Side-chain swaps in a minibinder against a stress-response A/B barrel protein

The target was a bacterial stress-response A/B barrel domain-containing protein.

Target sequence: MVRNLAYLVIGTFLFSGCLSFHETKREIEDEPAVVNKIQQDKKPPLVLRHVVLFRFKEGTTNQQIREFENAFCSIPSKISAIYDFEWGTNTSIEDRSDGFTHCFMLTFLSEADRAQYIPHPAHKELGSMFQPYLDKVLVIDYWAKP

Starting binder sequence: MFEEIREVIEEKAGDDPELYELLREAYEEYRERYLSAGSPEERAEALNRIMRLLRLLFRYVRRQQQ

The two are predicted to dock like this:
């Protein structure tokens, strides 16, 4: 456990009782005053990632896409079961994206929290409002150490 | 969306004036970055920073139950 972290690439996970500060460094740097005020919790040992990829129908306008982005980004304020939320637009250069342009990654602390999210009225409303513009949705869920 | 998020910040942090002001100041800065963004990437980055503020707020709320 004690170890040669000094030899490893930045961002690796190896054998030291002090390793937890690597993870907090990335998360904390944006809002240190807020983090200090809130008194940090210990990171959970395991989380459930829910990754959703979107491909829009031809003819979907930039305004319609922006409305989708804003609607999805309002979801964490409505569904407290969501532990973490991140998204972005596709910048892959390998021509292997099959037209998917958007990725949303939600993080849950448990299967029970995911089970609150899936049928939640705000999630259902998002789906029904934007289904007409969506060509395909791809979903992958997995357990991860945060 | 922005008004809903502002309301959640006030509702959940309003009884702690120091925390509320910190969250509100950060939120308004990121909202301004969103409104002035010149690219989809800049818009996504601004929204992700707001999403991080919400994560921090809900950690705070959870601790209040202890």
């Amino acid at each position: 456990m004690v170890r040669n972290l000094a030899y490893l690439v930045i961002g690796t996970f190896l054998f030291s009782g002090c390793l937890s500060f690597h993870e907090t460094k990335r998360e904390i740097e944006d809002e240190p005053a807020v983090v200090n005020k809130i008194q940090q919790d210990k990171k959970p040992p395991l989380v459930l990632r829910h990754v959703v990829l979107f491909r829009f129908k031809e003819g979907t306008t930039n305004q319609q896409i922006r409305e989708f982005e804003n609607a999805f980004c309002s979801i964490p304020s409505k569904i407290s079961a969501i532990y973490d939320f991140e998204w972005g637009t596709n910048t892959s250069i390998e021509d292997r994206s099959d037209g998917f342009t958007h990725c949303f990654m939600l993080t849950f602390l448990s299967e029970a929290d995911r089970a609150q999210y899936i049928p939640h009225p705000a999630h259902k409303e998002l789906g029904s409002m934007f289904q007409p513009y969506l060509d395909k949705v791809l979903v992958i869920d997995y357990w991860a150490k945060p | 969306m922005f008004e809903e998020i502002r309301e959640v910040i006030e509702e959940k942090a309003g009884d702690d004036p120091e925390l509320y002001e910190l969250l509100r100041e950060a939120y308004e800065e990121y909202r301004e970055r969103y409104l002035s963004a010149g690219s989809p990437e800049e818009r996504a980055e601004a929204l992700n920073r707001i999403m991080r503020l919400l994560r921090l707020l809900f950690r705070y709320v959870r601790r209040q139950q202890q």

All structures and binding outcomes described here were predicted by computation, and none was measured in an experiment.

1. Where the swaps Glu4Ile/Leu54Phe were made, the binder's predicted affinity fell steeply. In the starting design, Glu4 in helix 1 formed a salt bridge with target Lys78, and Leu54 in helix 3 rested against target Pro76 and Ser77. The mutant could not be placed reliably on the target. Lost charge pairing or crowding by the ring could have been responsible, and the starting design remained the incumbent, the design on which further swaps were made.

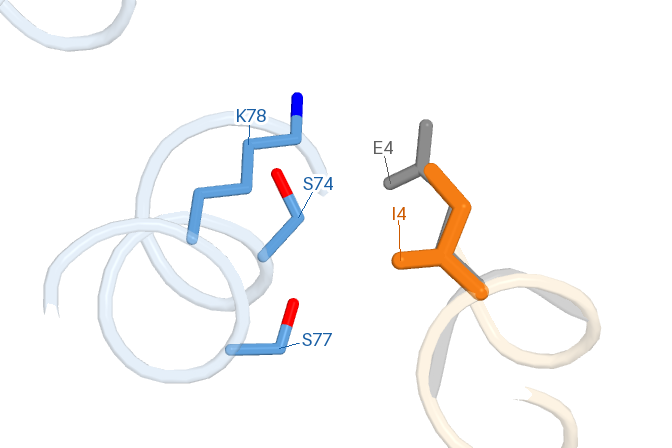
Glu4Ile overlaid on the incumbent's pose near target Ser74, Ser77 and Lys78, with the old side chain gray, the new one orange and target residues blue. These views use one predicted model apiece and draw its polar contacts as dashes; only those that persist from model to model count as bonds in the text.

2. All told, the Leu57Lys mutant was predicted to bind far more weakly than the incumbent. Binder Leu57 had only grazed target Ile38, so direct contacts did not explain why no dependable complex emerged. One possibility was that the leucine supported the binder's own helical packing, where a charge would be costly.

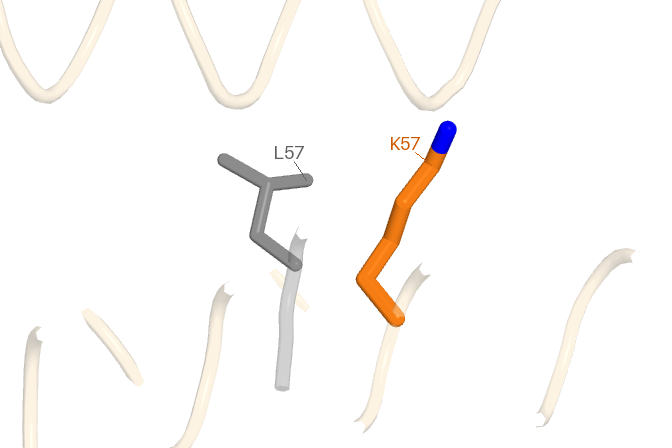
Leu57Lys, with no target residue near enough to be drawn.

3. Relative to the incumbent, Leu54Tyr/Arg55Lys greatly weakened the modelled association. Binder Leu54 had touched target Pro76 and Ser77, while Arg55 formed salt bridges with target Glu27 and Asp84 and lay against Tyr83. The mutant's position was uncertain. Tyrosine added bulk, and lysine kept the charge without arginine's broad hydrogen-bonding group, so either might have spoiled the fit.

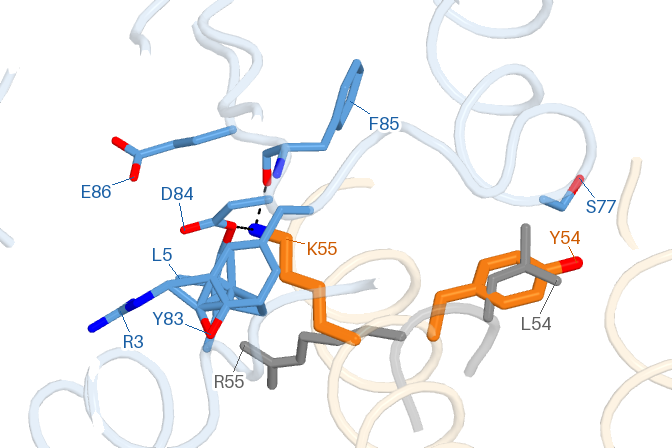
Leu54Tyr/Arg55Lys, with target residues including Ser77, Tyr83, Asp84 and Phe85.

4. When Arg52Glu/Arg59Phe/Tyr60Phe was applied, binding was expected to weaken sharply. Binder Arg52 had sat at the edge of target Glu27, Asp30 and Glu31, Arg59 had hydrogen-bonded to target Tyr83, and Tyr60 had leaned on target Ile38. No trustworthy arrangement was found. Repulsion between the new glutamate and the acidic patch was plausible, but could not be separated from the other swaps.

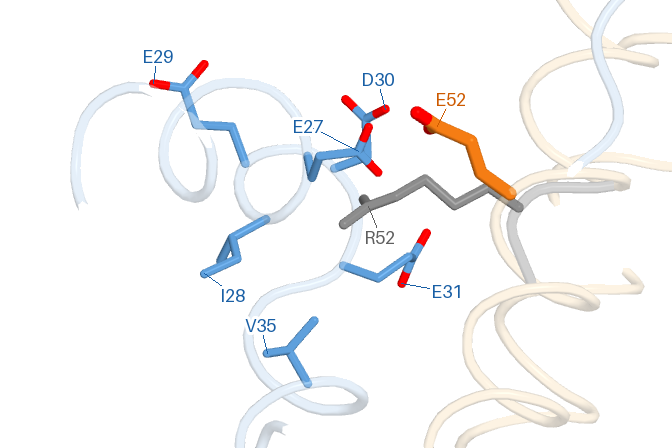
Arg52Glu overlaid on the incumbent's pose, near target Glu27, Asp30 and Glu31.

5. In this model, Asn48Val/Arg55Lys appeared to leave the binder much worse at binding the target. Binder Asn48 had touched target Glu86 and Trp87 and hydrogen-bonded to the Trp87 backbone, a bond unavailable to a valine side chain. The mutant had no well-defined placement, and because it also replaced the salt-bridging Arg55, the cause stayed ambiguous.

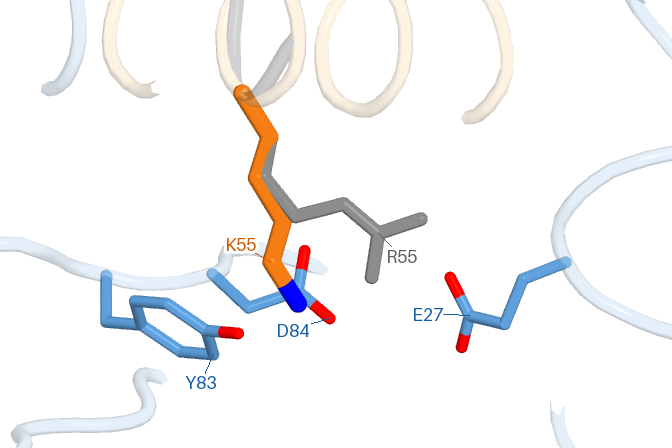
Arg55Lys overlaid on the incumbent's pose, with target Glu27, Tyr83 and Asp84.

6. Where Leu22Glu/Tyr34Phe/Arg63Phe was introduced, computed affinity dropped a long way. Binder Leu22 had covered target Ala33, Val34 and Lys37, and Tyr34 had hydrogen-bonded to target Asn70. Binder Arg63 had bonded to the backbone of target Ile38 and Gln39 and paired with Asp41. The complex became uncertain, perhaps because the swaps put charge into a hydrophobic contact while stripping polar groups elsewhere.

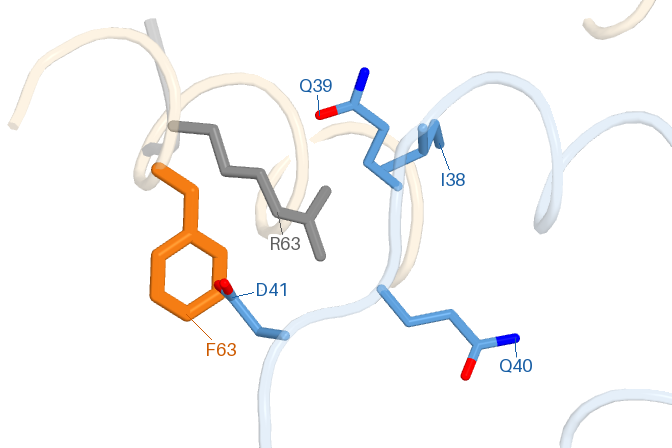
Arg63Phe overlaid on the incumbent's pose, with target Ile38, Gln39, Gln40 and Asp41.

7. All told, the Val8Ile mutant was predicted to bind more weakly. Binder Val8 in helix 1 had rested on target Ser77, and with isoleucine the binder could no longer be positioned with confidence. The swap added only one carbon, which suggested that there was little spare room here.

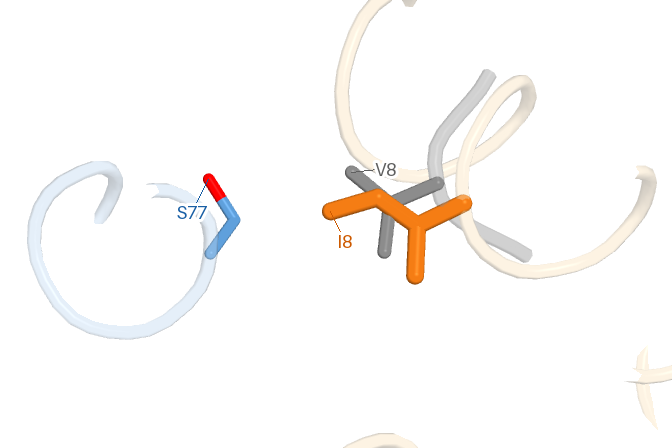
Val8Ile beside target Ser77.

8. Relative to the incumbent, Tyr34Glu/Leu54Phe/Arg63His severely weakened the predicted association. The swaps replaced the binder's hydrogen-bond partner for target Asn70, enlarged the residue facing target Pro76 and Ser77, and removed the arginine paired with target Asp41. Histidine, shorter and mostly neutral, was probably a poor substitute, but no reliable structure emerged and no single swap could be blamed.

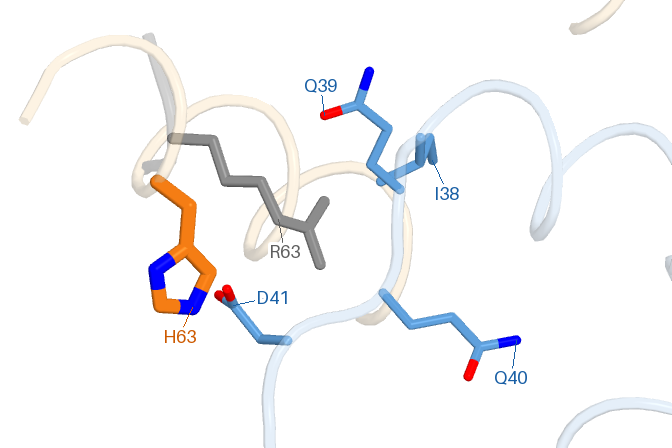
Arg63His overlaid on the incumbent's pose, with target Ile38, Gln39, Gln40 and Asp41.

9. When Asn48Leu was applied, the hold on the target was expected to weaken greatly. The mutant gave no convincing complex. Leucine, though close to asparagine in size, lacked the amide that bonded to the backbone of target Trp87, so this lone swap pointed to that hydrogen bond as an anchor.

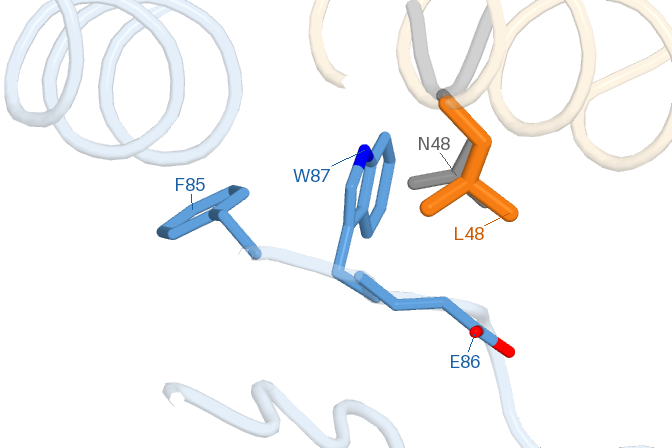
Asn48Leu overlaid on the incumbent's pose, with target Phe85, Glu86 and Trp87.

10. In this model, Asp16Gln appeared to leave the binder worse at binding. Asp16, in a binder loop, had formed a salt bridge with target Lys37, whereas the neutral glutamine found no lasting partner. A new bridge between binder Arg49 and target Glu31 apparently did not compensate, and the starting design stayed the incumbent.

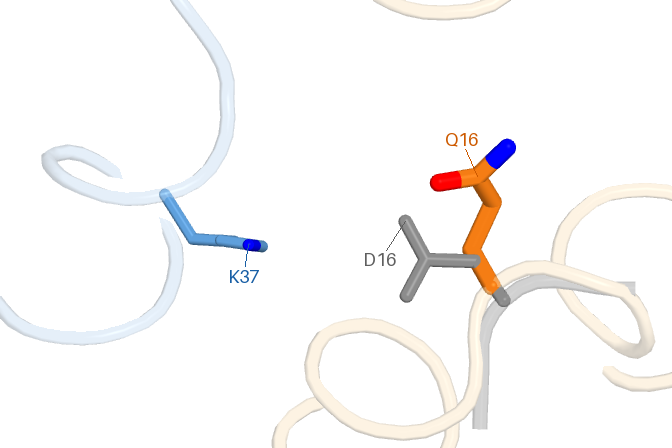
Asp16Gln beside target Lys37.

11. Where Arg55Met was made, predicted affinity climbed. The binder gave up this position's salt bridges to target Glu27 and Asp84, and methionine settled against target Pro76, Asp84 and Phe85. A flexible nonpolar chain seemed to suit that partly hydrophobic surface better than a charged one. The gain came even though binder Met1 lost touch with target Cys73 and Ser74, and binder Glu4 with target Lys78. This mutant became the incumbent.

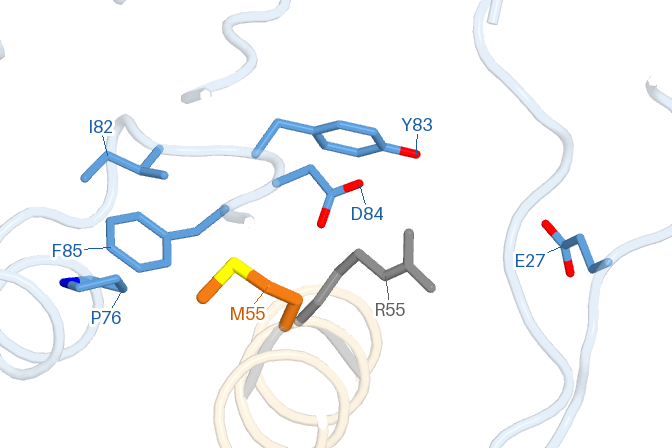
Arg55Met, with target residues including Glu27, Pro76, Asp84 and Phe85.

12. All told, the Ala26Arg/Glu45Phe/Phe58Trp mutant was predicted to bind more strongly. Binder Ala26 had scarcely reached target Glu31, but arginine formed a salt bridge with it. Binder Phe58 had lain on target Pro76 and Ser77, while tryptophan, with its ring NH, hydrogen-bonded to the Pro76 backbone and touched Ser80. Position 45 made no consistent contact either way, and the binder's lost Met1 and Glu4 contacts returned. All three swaps entered the incumbent, their separate contributions unknown.

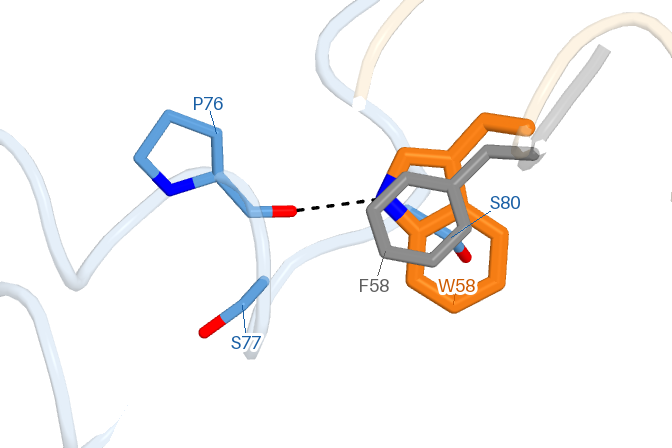
Phe58Trp with target Pro76, Ser77 and Ser80.

13. Relative to the new incumbent, Met1Tyr/Asn48Ile greatly weakened the computed association. Binder Met1 had nestled against target Asn70, Cys73 and Ser74, and Asn48 had still bonded to the backbone of target Trp87. The mutant's placement was unreliable. Losing the amide fitted the Asn48Leu result, although the tyrosine might also have contributed.

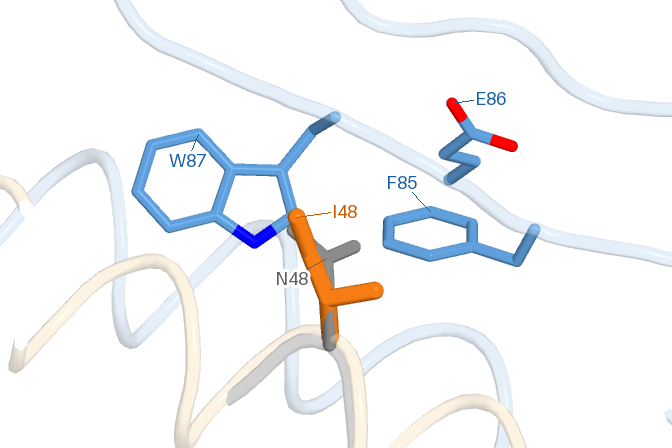
Asn48Ile overlaid on the incumbent's pose, with target Phe85, Glu86 and Trp87.

14. When Leu19Phe/Leu22Val/Tyr30Phe was applied, binding was expected to weaken drastically. In the incumbent's model, these helix 2 residues did little directly: Leu19 brushed target Val34 and Lys37, Leu22 touched target Ala33, and Tyr30 had no stable partner. Such light contacts did not explain the loss of a well-defined complex, though altered packing within the binder was conceivable.

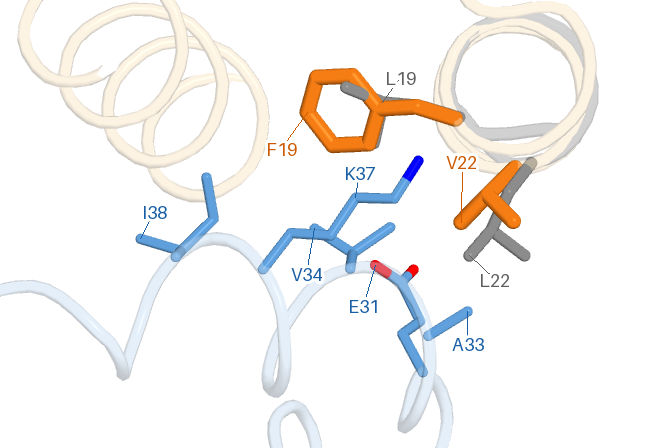
Leu19Phe/Leu22Val overlaid on the incumbent's pose, near target Ala33, Val34, Lys37 and Ile38.

15. In this model, Tyr30Leu/Leu54Phe appeared to leave the binder far worse at binding. Leu30 only skimmed target Glu27 and Glu31, where tyrosine had made no firm contact. Phe54 kept leucine's contact with target Ser77 but lost Pro76, and binder Arg52 gained a salt bridge to target Asp84. Every mutant with a ring at position 54 had fared badly, suggesting limited space, although each also carried other swaps.

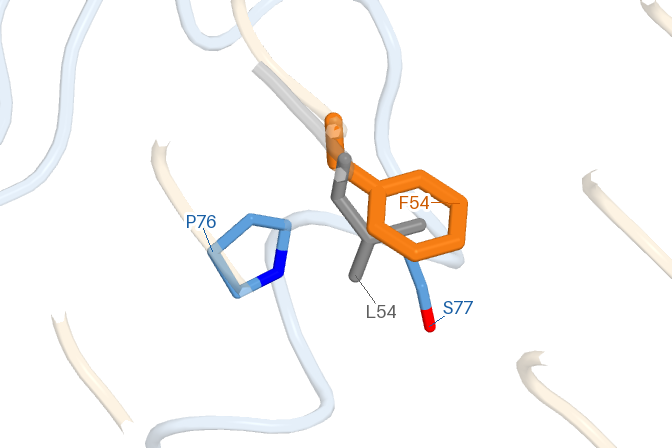
Leu54Phe with target Pro76 and Ser77.

16. Where Met51Asn/Leu54Val was made, modelled affinity rose. Like methionine, binder Asn51 lay against target Pro76 and Phe85, but it exchanged simple packing against target Cys73 for a hydrogen bond to that residue's backbone. The smaller Val54 still reached target Pro76 and Ser77. Binder Trp58 gained contact with target Ser77, while Asn48 lost its packing against target Trp87 but kept its hydrogen bond. The two swaps may have seated helix 3 more snugly, and both passed into the incumbent.

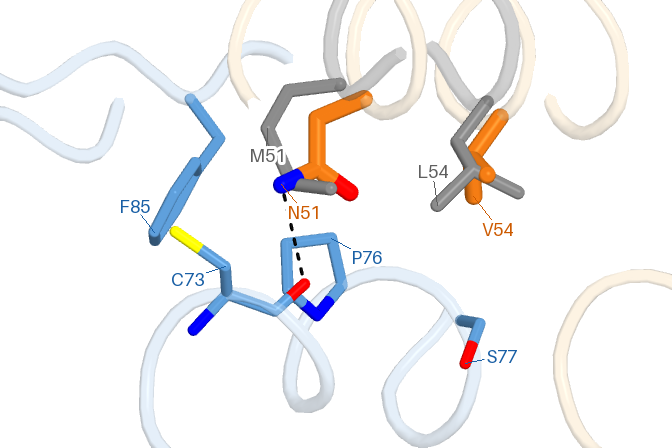
Met51Asn/Leu54Val with target Cys73, Pro76, Ser77 and Phe85.

17. All told, the Trp58Val mutant was computed to bind more weakly. Valine retained contact with target Ser80 but lost Ser77 and the bond to the Pro76 backbone. Binder Asn51 also lost its bond to target Cys73 and its contact with Pro76. New contacts, including a salt bridge from binder Arg62 to target Asp113, did not appear to make up the difference, suggesting that tryptophan helped position its neighbours.

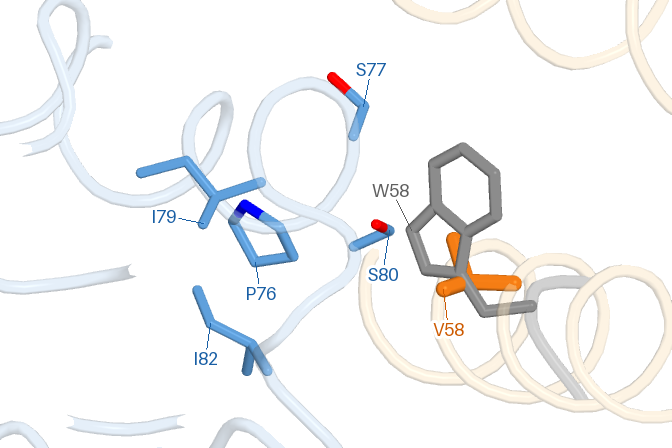
Trp58Val with target Pro76, Ser77, Ile79, Ser80 and Ile82.

18. Relative to the incumbent, Asn48Met weakened the predicted association. Methionine lay against target Ile28 and Trp87 but gave up the hydrogen bond to the Trp87 backbone. Other contacts shifted, with binder Phe45 reaching target Ile28 and binder Asn51 leaving target Pro76. As the other nonpolar replacements at position 48 had suggested, packing seemed unable to stand in for the amide.

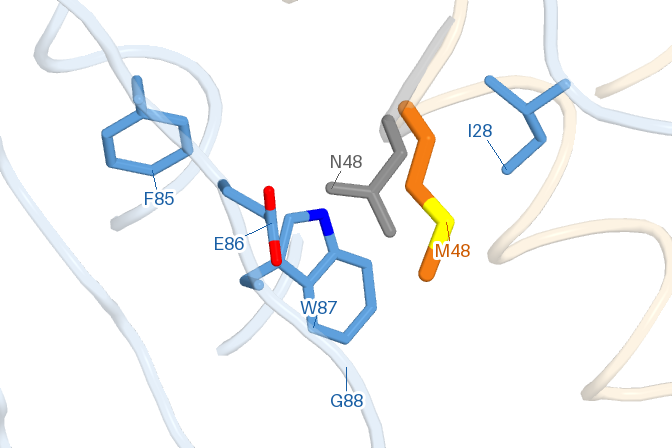
Asn48Met, with target residues including Ile28, Glu86 and Trp87.

19. When Asn51Met/Val54Leu/Trp58Phe was applied, binding was expected to weaken greatly. Restoring these starting residues removed the hydrogen bonds to the backbone of target Cys73 and Pro76. Binder Met51 touched target Cys73 and Phe85, and Phe58 touched target Pro76 and Ser77, but Leu54 made no lasting contact. The bridge from binder Glu4 to target Lys78 also disappeared. The result supported Asn51, Val54 and Trp58 as a group, and the incumbent was retained.

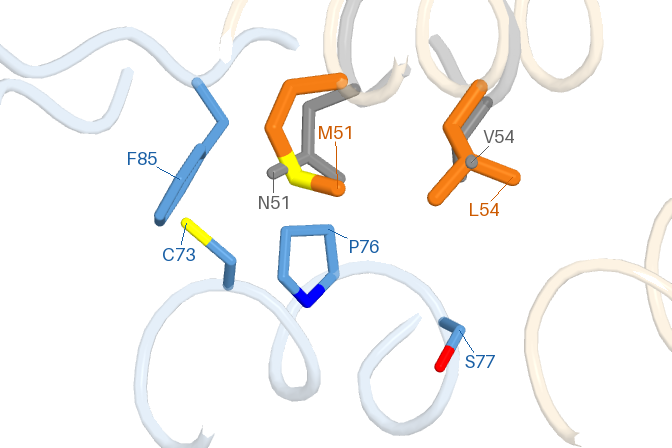
Asn51Met/Val54Leu with target Cys73, Pro76, Ser77 and Phe85.

The best design overall was mutant 16, which carried Ala26Arg/Glu45Phe/Met51Asn/Leu54Val/Arg55Met/Phe58Trp. Its interface was modelled with confidence, and it was predicted to bind far better than the starting design.

Final binder sequence: MFEEIREVIEEKAGDDPELYELLRERYEEYRERYLSAGSPEERAFALNRINRLVMLLWRYVRRQQQ

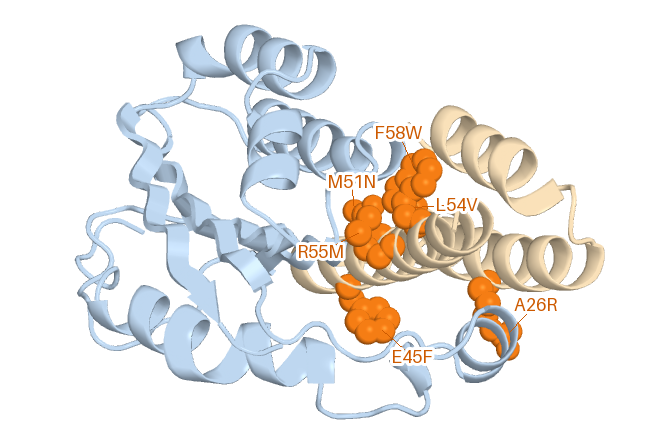
The whole final complex, with the target pale blue, the binder pale orange and the side chains that differ from the start as orange spheres.

The predictions favored a binder whose helix 3 combined close packing with hydrogen bonds to the target's backbone: Asn48 to target Trp87, Asn51 to target Cys73, and Trp58 to target Pro76. Around target Pro76, they favored a compact nonpolar residue at binder position 54 and a flexible, uncharged methionine at 55. Single swaps supported the choices at 48, 55 and 58, whereas those at 51 and 54 were only tested in combination.

Around this core, the favored design matched the target's charges, with binder Glu4 facing target Lys78, Asp16 facing Lys37, Arg26 facing Glu31, Arg52 facing Asp30 and Arg63 facing Asp41. Of these, only Asp16 was tested alone. Binder Leu19, Leu22, Leu23, Leu56 and Tyr60 supplied hydrophobic cover for the target's helical stretch from Ala33 to Ile38.

The predictions argued against nonpolar replacements for binder Asn48, isoleucine at 8, glutamine at 16, lysine at 57 and shrinking Trp58 to valine. Less directly, because other swaps always came along, they also disfavored aromatic rings at 54, lysine at 55 and the loss of Arg63.